User: An arginine sits among the small and nonpolar side chains of a helical site on this target, an HPt domain-containing protein from Methylosinus. What does a minibinder need there?

Target sequence: MSPEWRAELETFSKMSTDGRIAWCGRAILALTILARGTYLAGTDDVVDPPRLRRFNELTHRIAGRQAAIDMDEATIESFFALVGASTDELGVSAALLEQLRSCAGG

Starting binder: MPGLSPEERRRRAEEIKRELLRRLRRLERAAERELRRLGDDPDDPDVRDLRIVLDNVREMIRYVEETPALQVAYFAYYIEAFIDYSESIVRRIA

Predicted complex (target, then binder):
């Protein structure tokens, strides 16, 4: 896990329940925007279906975490390891982290 | 959208996009109303939470307005989750 994602994990761990809910919402927002690159600009034509599927899978994982907002430390560790690795594979770690820090610094 | 012709899929997607925008704009107004009620104290945790929610909702509105309906419909489940998360915060504060 990168130092940047480790720092975000530590920030998330200190959040209230509402803070973690807002974090998940911001992450969903950011990923839907970042998935724009899988479409031909200004159209509904998908130019990279495998990449769109990977965005969808990651977003689904984040959307499914609302019920587990009271995650223990091991679960938070695993969740952030998944998000970090998935966003690295997608090439959007820095962009997502920027969006998330903007929310947390807010 | 299984079982729909391409034209039916586009029509359904436009319907979804309009409904999501209606829900987002209603949520935006609700958050703005609660902020006016609470005032401008930057140290109030509820004011901070509402400002974050409002900022996120406004950005989602821009995304949905600027995005073709079929793309919006593809992410509709997740945009609804976003709305539900944001509404839960506003309702707790209200």
């Amino acid at each position: 896990m990168s130092p940047e994602w480790r720092a975000e994990l530590e920030t998330f761990s200190k959040m209230s329940t509402d803070g973690r809910i807002a974090w998940c919402g911001r992450a969903i927002l950011a990923l839907t925007i970042l998935a724009r690159g899988t479409y031909l600009a200004g159209t509904d034509d998908v130019v990279d279906p495998p990449r769109l599927r990977r965005f969808n899978e990651l977003t689904h994982r984040i959307a499914g975490r609302q019920a587990a907002i009271d995650m223990d430390e091991a679960t938070i560790e695993s969740f952030f390891a998944l998000v970090g690795a998935s966003t690295d594979e997608l090439g959007v770690s820095a962009a997502l982290l920027e969006q998330l820090r903007s929310c947390a610094g807010g | 959208m299984p079982g729909l012709s391409p034209e039916e899929r586009r029509r359904r997607a436009e319907e979804i996009k309009r409904e999501l925008l209606r829900r987002l704009r209603r949520l935006e107004r609700a958050a703005e109303r609660e902020l006016r009620r609470l005032g401008d104290d930057p140290d109030d945790p509820d004011v901070r939470d509402l400002r974050i929610v409002l900022d996120n909702v406004r950005e989602m509105i821009r995304y949905v307005e600027e995005t073709p309906a079929l793309q919006v419909a593809y992410f509709a489940y997740y945009i609804e989750a976003f709305i539900d998360y944001s509404e839960s915060i506003v309702r707790r504060i209200a």

Model: That arginine is the target's R26, and it faces the binder's second helix, while the third helix supplies most other contacts. All structures and outcomes here are computed, not measured. Each step makes replacements in the baseline, the best binder so far.

User: How does Y78→G alter the way the binder recognises the target?

Model: Predicted recognition improves, and this becomes the baseline. On the third helix, tyrosine hydrogen-bonds to target N56 and lies against T59 and H60, whereas glycine only grazes the surface. Binder F75 now reaches target N56, and binder Y77 reaches target A63, so removing the ring may let its neighbours settle closer.

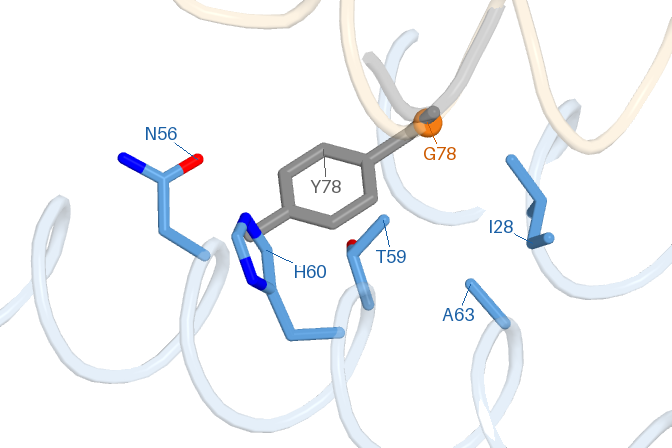
Y78→G, with the old residue gray, the new one orange, and target I28, N56, T59 and H60 blue. Throughout, dashed lines are the polar contacts of just the one model drawn; the text follows the consensus of the predictions, so the two can differ.

User: Does binding survive F75→L intact?

Model: No, predicted binding weakens sharply. This third-helix phenylalanine nestles among target T32, A35, L52 and N56, which leucine merely brushes. The smaller side chain probably underfills that space in this pose, despite contacts gained elsewhere.

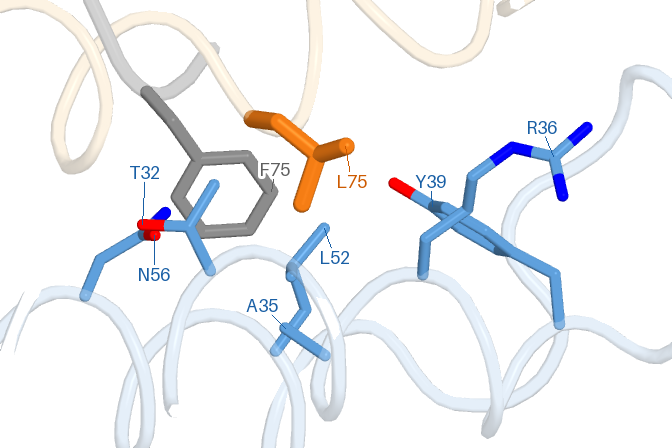
F75→L beside target T32, A35, L52 and N56.

User: What's the binding outcome of N56→E + Y77→H + G78→Y?

Model: A large predicted reduction. In the baseline, binder N56 hydrogen-bonds to target R26, and binder Y77 rests against target H60 and A63. The variant cannot be placed reliably. Restoring the tyrosine reverses the earlier gain, but its share of this loss is unknown.

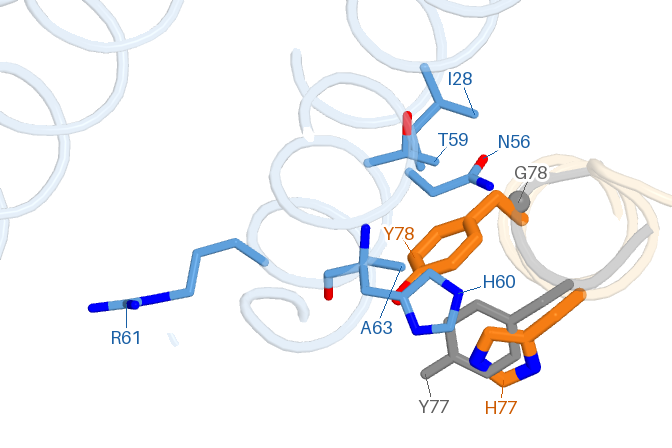
G78→Y + Y77→H laid onto the earlier pose, near target N56, H60 and A63.

User: If we introduce L70→F + Y74→T + F75→Y, should we expect the binder to improve?

Model: No, expect a decline. Along the third helix, F70 adds contact with target Y39, T74 hydrogen-bonds to that same residue, and Y75 keeps the phenylalanine's partners. Binder Y85 loses target Q66. Burying a hydroxyl at position 75 could be costly, though nothing isolates it.

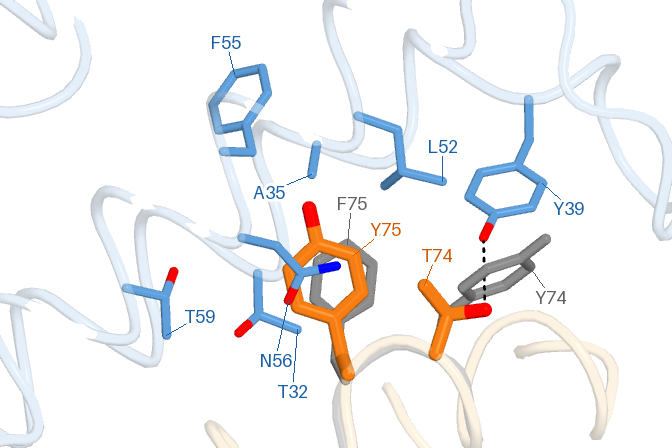
F75→Y + Y74→T among target T32, A35, Y39 and L52.

User: Is the binder worse than the baseline after Y63→E + F82→V + R92→K?

Model: Yes, it is predicted to bind far worse, and in a different pose. Binder position 63 leaves target T32, I33 and R36 for salt bridges with R51 and R54. Position 82 leaves target G25 and L29, and position 92 abandons target D18. Losing aromatic bulk may undermine the original fit.

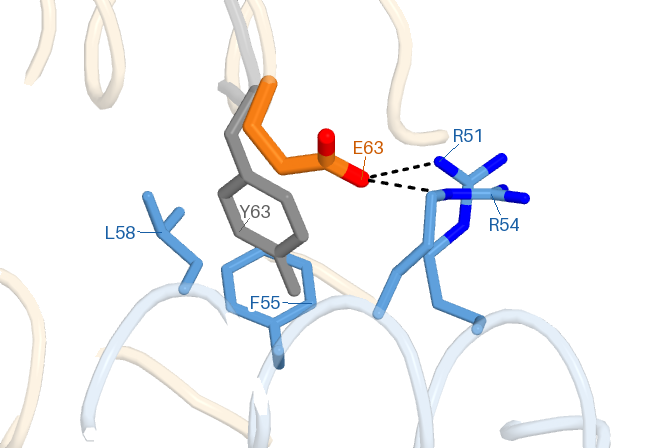
Y63→E near target R51, R54, F55 and L58, with the old binder laid onto the new pose.

User: How does Y63→F + P68→V + Q71→R alter recognition?

Model: Predicted recognition worsens greatly. In the baseline, binder Y63 meets target T32, I33 and R36, binder Q71 meets target Y39, and the binder's loop residue P68 has no steady partner. No dependable arrangement emerges afterwards, so contacts cannot identify the cause.

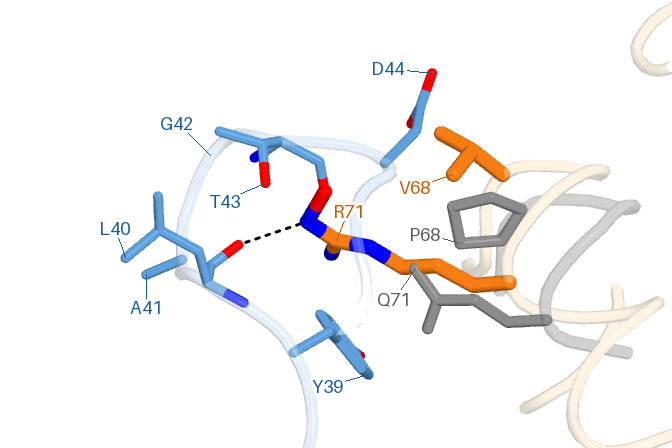
Q71→R + P68→V with target Y39, T43 and D44.

User: Does binding survive N56→I intact?

Model: No, it is predicted to weaken severely. This second-helix asparagine hydrogen-bonds to target R26 and touches L29. Isoleucine's side chain cannot make that bond, which may be why the variant finds no convincing placement.

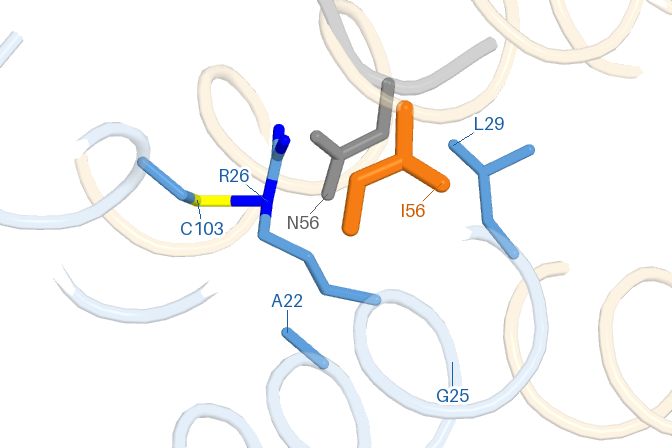
N56→I near target G25, R26 and L29.

User: What's the binding outcome of E59→D?

Model: A predicted reduction. On the second helix, glutamate forms a salt bridge with target R26. Aspartate keeps the contact with target L29 but loses the bridge here. Being a carbon shorter, it presumably reaches the arginine less easily.

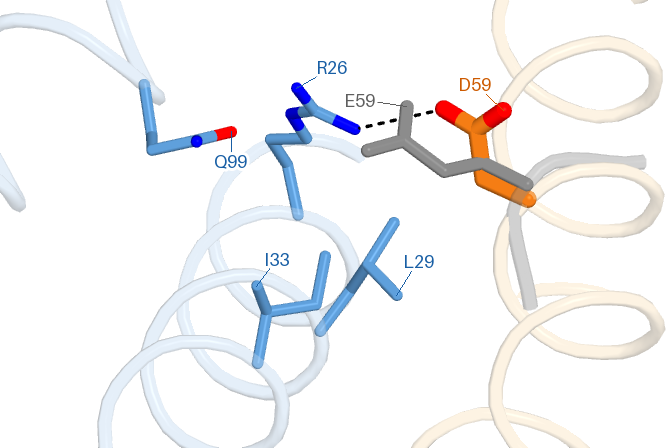
E59→D beside target R26 and L29.

User: Should we expect improvement from E59→D + S88→G + R92→N?

Model: No, expect a decline. Binder position 92 trades its salt bridge with target D18 for a hydrogen bond, position 88 loses a faint touch on target I21, and binder Y85 loses target I28. This time D59 does bridge to target R26, so the shorter acid can reach it.

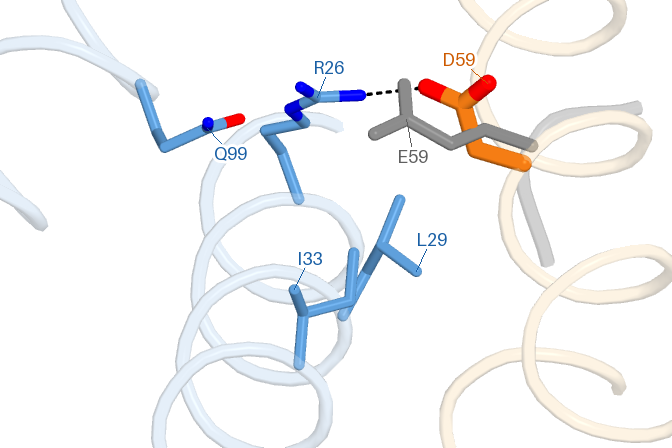
E59→D with target R26, L29, I33 and Q99.

User: Is the binder worse than the baseline after M60→I?

Model: Yes, modelled binding is much worse. Either side chain on the second helix touches target L29, but with isoleucine, binder F82 loses its own hold on that leucine. A branched side chain may fit this cluster less well than flexible methionine.

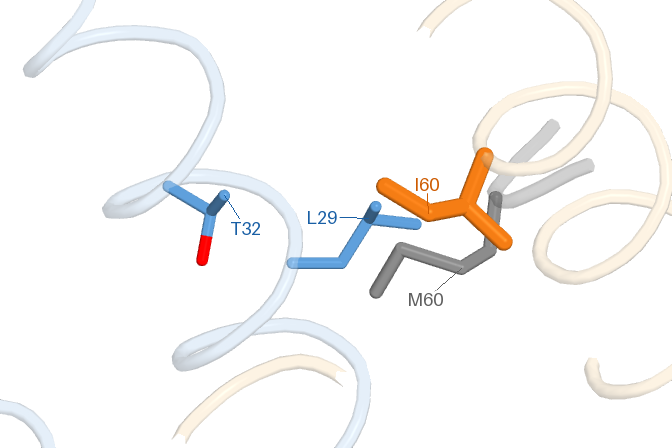
M60→I beside target L29 and T32.

User: How does I52→L + S88→K + R92→M alter recognition?

Model: Predicted recognition worsens greatly. Binder position 52 goes from resting on target G105 to skimming C103, and K88 finds no steady partner. Uncharged M92 cannot keep the salt bridge to target D18. That loss plausibly contributes, even though binder R10 gains a bridge to target D44.

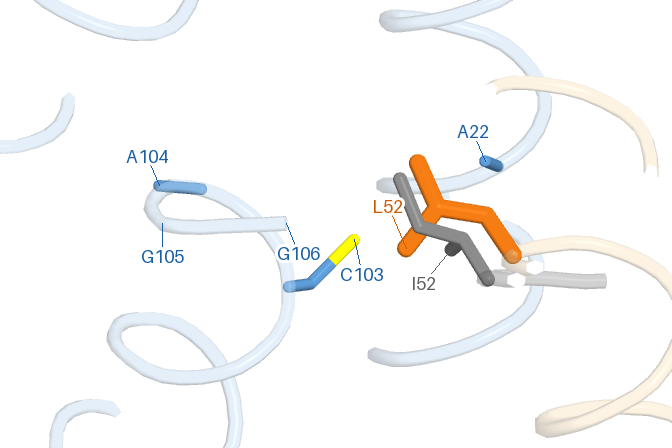
I52→L near target A22, C103 and G105.

User: Does binding survive F75→A intact?

Model: No, predicted binding falls steeply. Alanine keeps none of the ring's contacts with target T32, A35, L52 and N56. A new hydrogen bond from binder Y77 to target H60 does not compensate, again suggesting that this space needs filling.

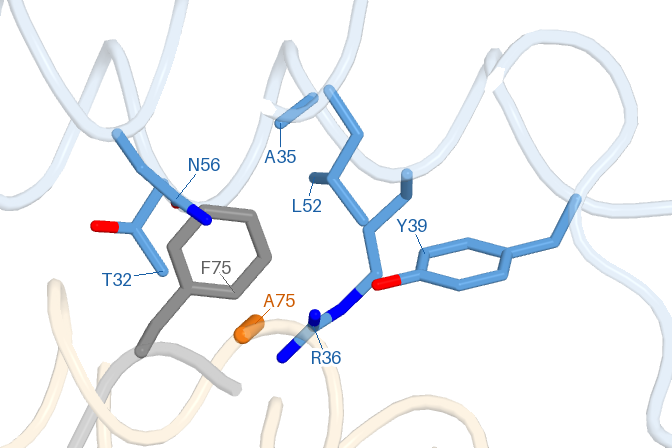
F75→A among target T32, A35, L52 and N56.

User: What's the binding outcome of E59→Y?

Model: A large predicted reduction. Tyrosine removes the charge that pairs with target R26 and adds bulk near L29. Either could be responsible, but the modelled complex is too uncertain to tell.

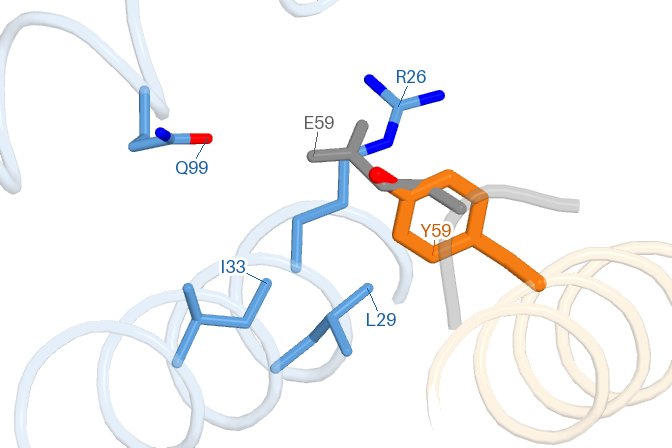
E59→Y near target R26, L29 and I33.

User: If we introduce L70→Q, should we expect improvement?

Model: No, expect no meaningful change, so the baseline keeps leucine. Early in the third helix, both side chains lean on D44 in a target loop, suggesting that this contact does not require a nonpolar residue.

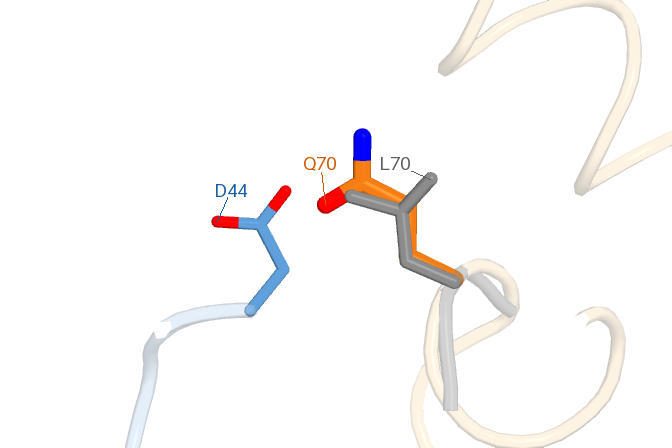
L70→Q beside target D44.

User: Is the binder worse than the baseline after R9→F + F75→Y + F82→H?

Model: Yes, it is predicted to bind far worse. The first helix loses the arginine that pairs with target D44, and more polar rings replace the phenylalanines facing target A35 and L29. Without a trustworthy pose, these effects cannot be separated.

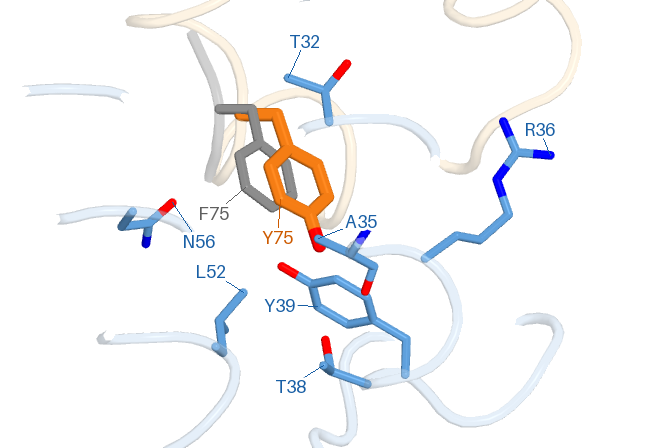
F75→Y laid onto the earlier pose, near target T32, A35 and L52.

User: How does Y77→P + A81→T + Y85→F alter recognition?

Model: Predicted recognition improves, and all three third-helix replacements join the baseline. P77 only grazes target H60, where tyrosine lay against H60 and A63. T81 keeps alanine's contact with target A63. F85 stays against target I21, C24 and A63, but gives up I28, Q66 and the hydroxyl's hydrogen bonds to the target backbone. These thinner contacts do not explain the gain, and no single replacement can be credited.

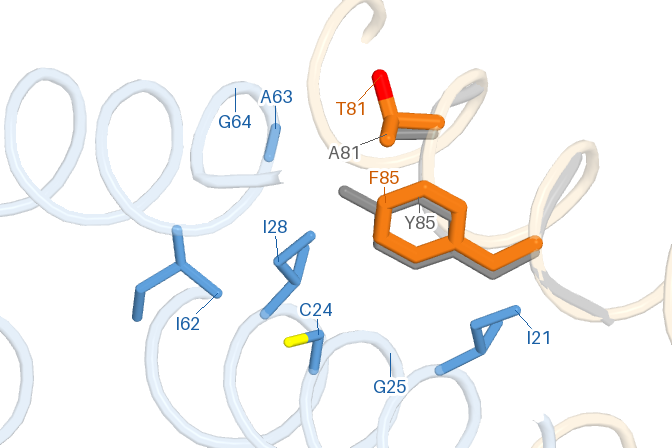
Y85→F + A81→T beside target I21, C24 and A63.

User: Does binding survive Y63→F + L70→D + F75→L intact?

Model: Yes, predicted binding is about the same, and the baseline stays. F63 loses target T32, D70 leaves target D44, and L75 sits against target A35 and R36. The pose shifts, bringing the second helix into new contacts with target D18, A22 and L29. That may explain why leucine, so costly alone in the earlier baseline, is tolerated here.

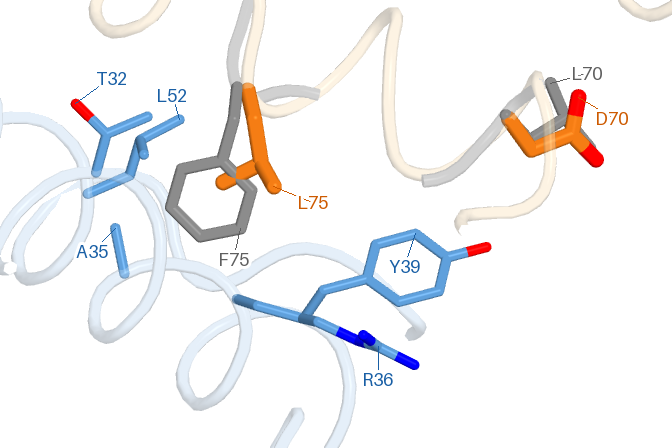
F75→L + L70→D near target A35, R36 and Y39, with the old binder laid onto the new pose.

User: What's the binding outcome of D49→R + L70→D + Q71→E?

Model: A predicted reduction. Binder R49 and E71 gain salt bridges to target D18 and R36 respectively, but binder D70 puts a like charge near target D44. The pose shifts, and binder Y63 and F75 both lose target T32. Repulsion and looser aromatic packing may outweigh the new bridges.

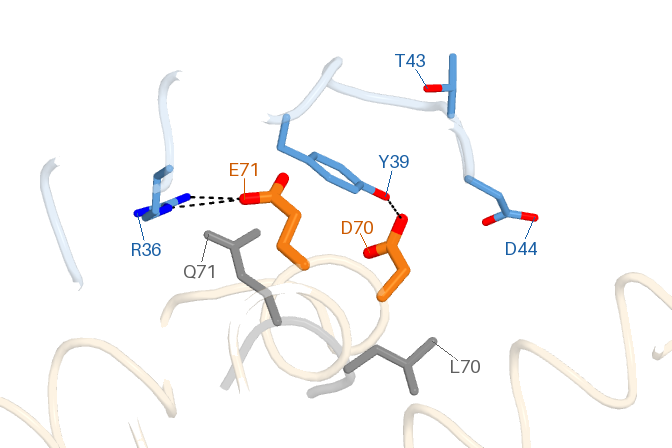
Q71→E + L70→D beside target R36, Y39 and D44.

User: Which design comes out best?

Model: The one carrying Y77→P + Y78→G + A81→T + Y85→F. It is predicted to bind far better than the starting binder, with a confidently modelled interface.

Final sequence: MPGLSPEERRRRAEEIKRELLRRLRRLERAAERELRRLGDDPDDPDVRDLRIVLDNVREMIRYVEETPALQVAYFAPGIETFIDFSESIVRRIA

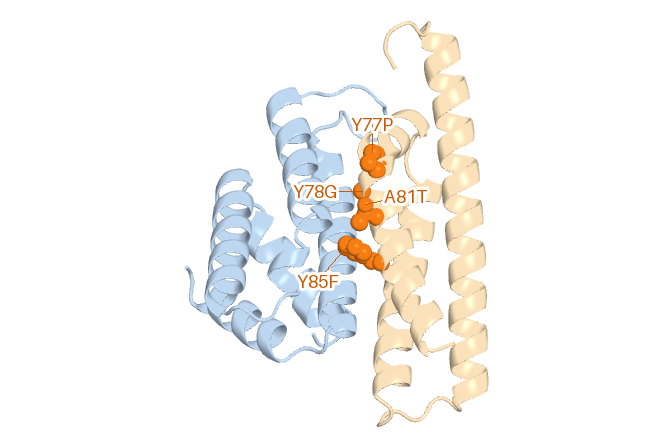
The final complex, with the target pale blue, the binder pale orange and side chains that differ from the start as orange spheres.

User: What does this target want from a binder?

Model: The predictions favor a largely nonpolar core. Binder F75 fills the space by target T32, A35 and L52, binder M60 and F82 share target L29, and binder Y63 covers target I33 and R36. Binder F85 and I89 extend that surface over target I21.

They also favor polar partners for the target's charges: binder N56 and E59 for target R26 and, on evidence from combined replacements only, binder R92 for target D18. Binder position 78 does better as glycine than tyrosine, P77, T81 and F85 are favored as a set, and position 70 accepts glutamine.

They argue against shrinking binder F75 on its own, putting isoleucine at 56 or 60, shortening or removing the acid at 59, and adding salt bridges at the expense of core packing.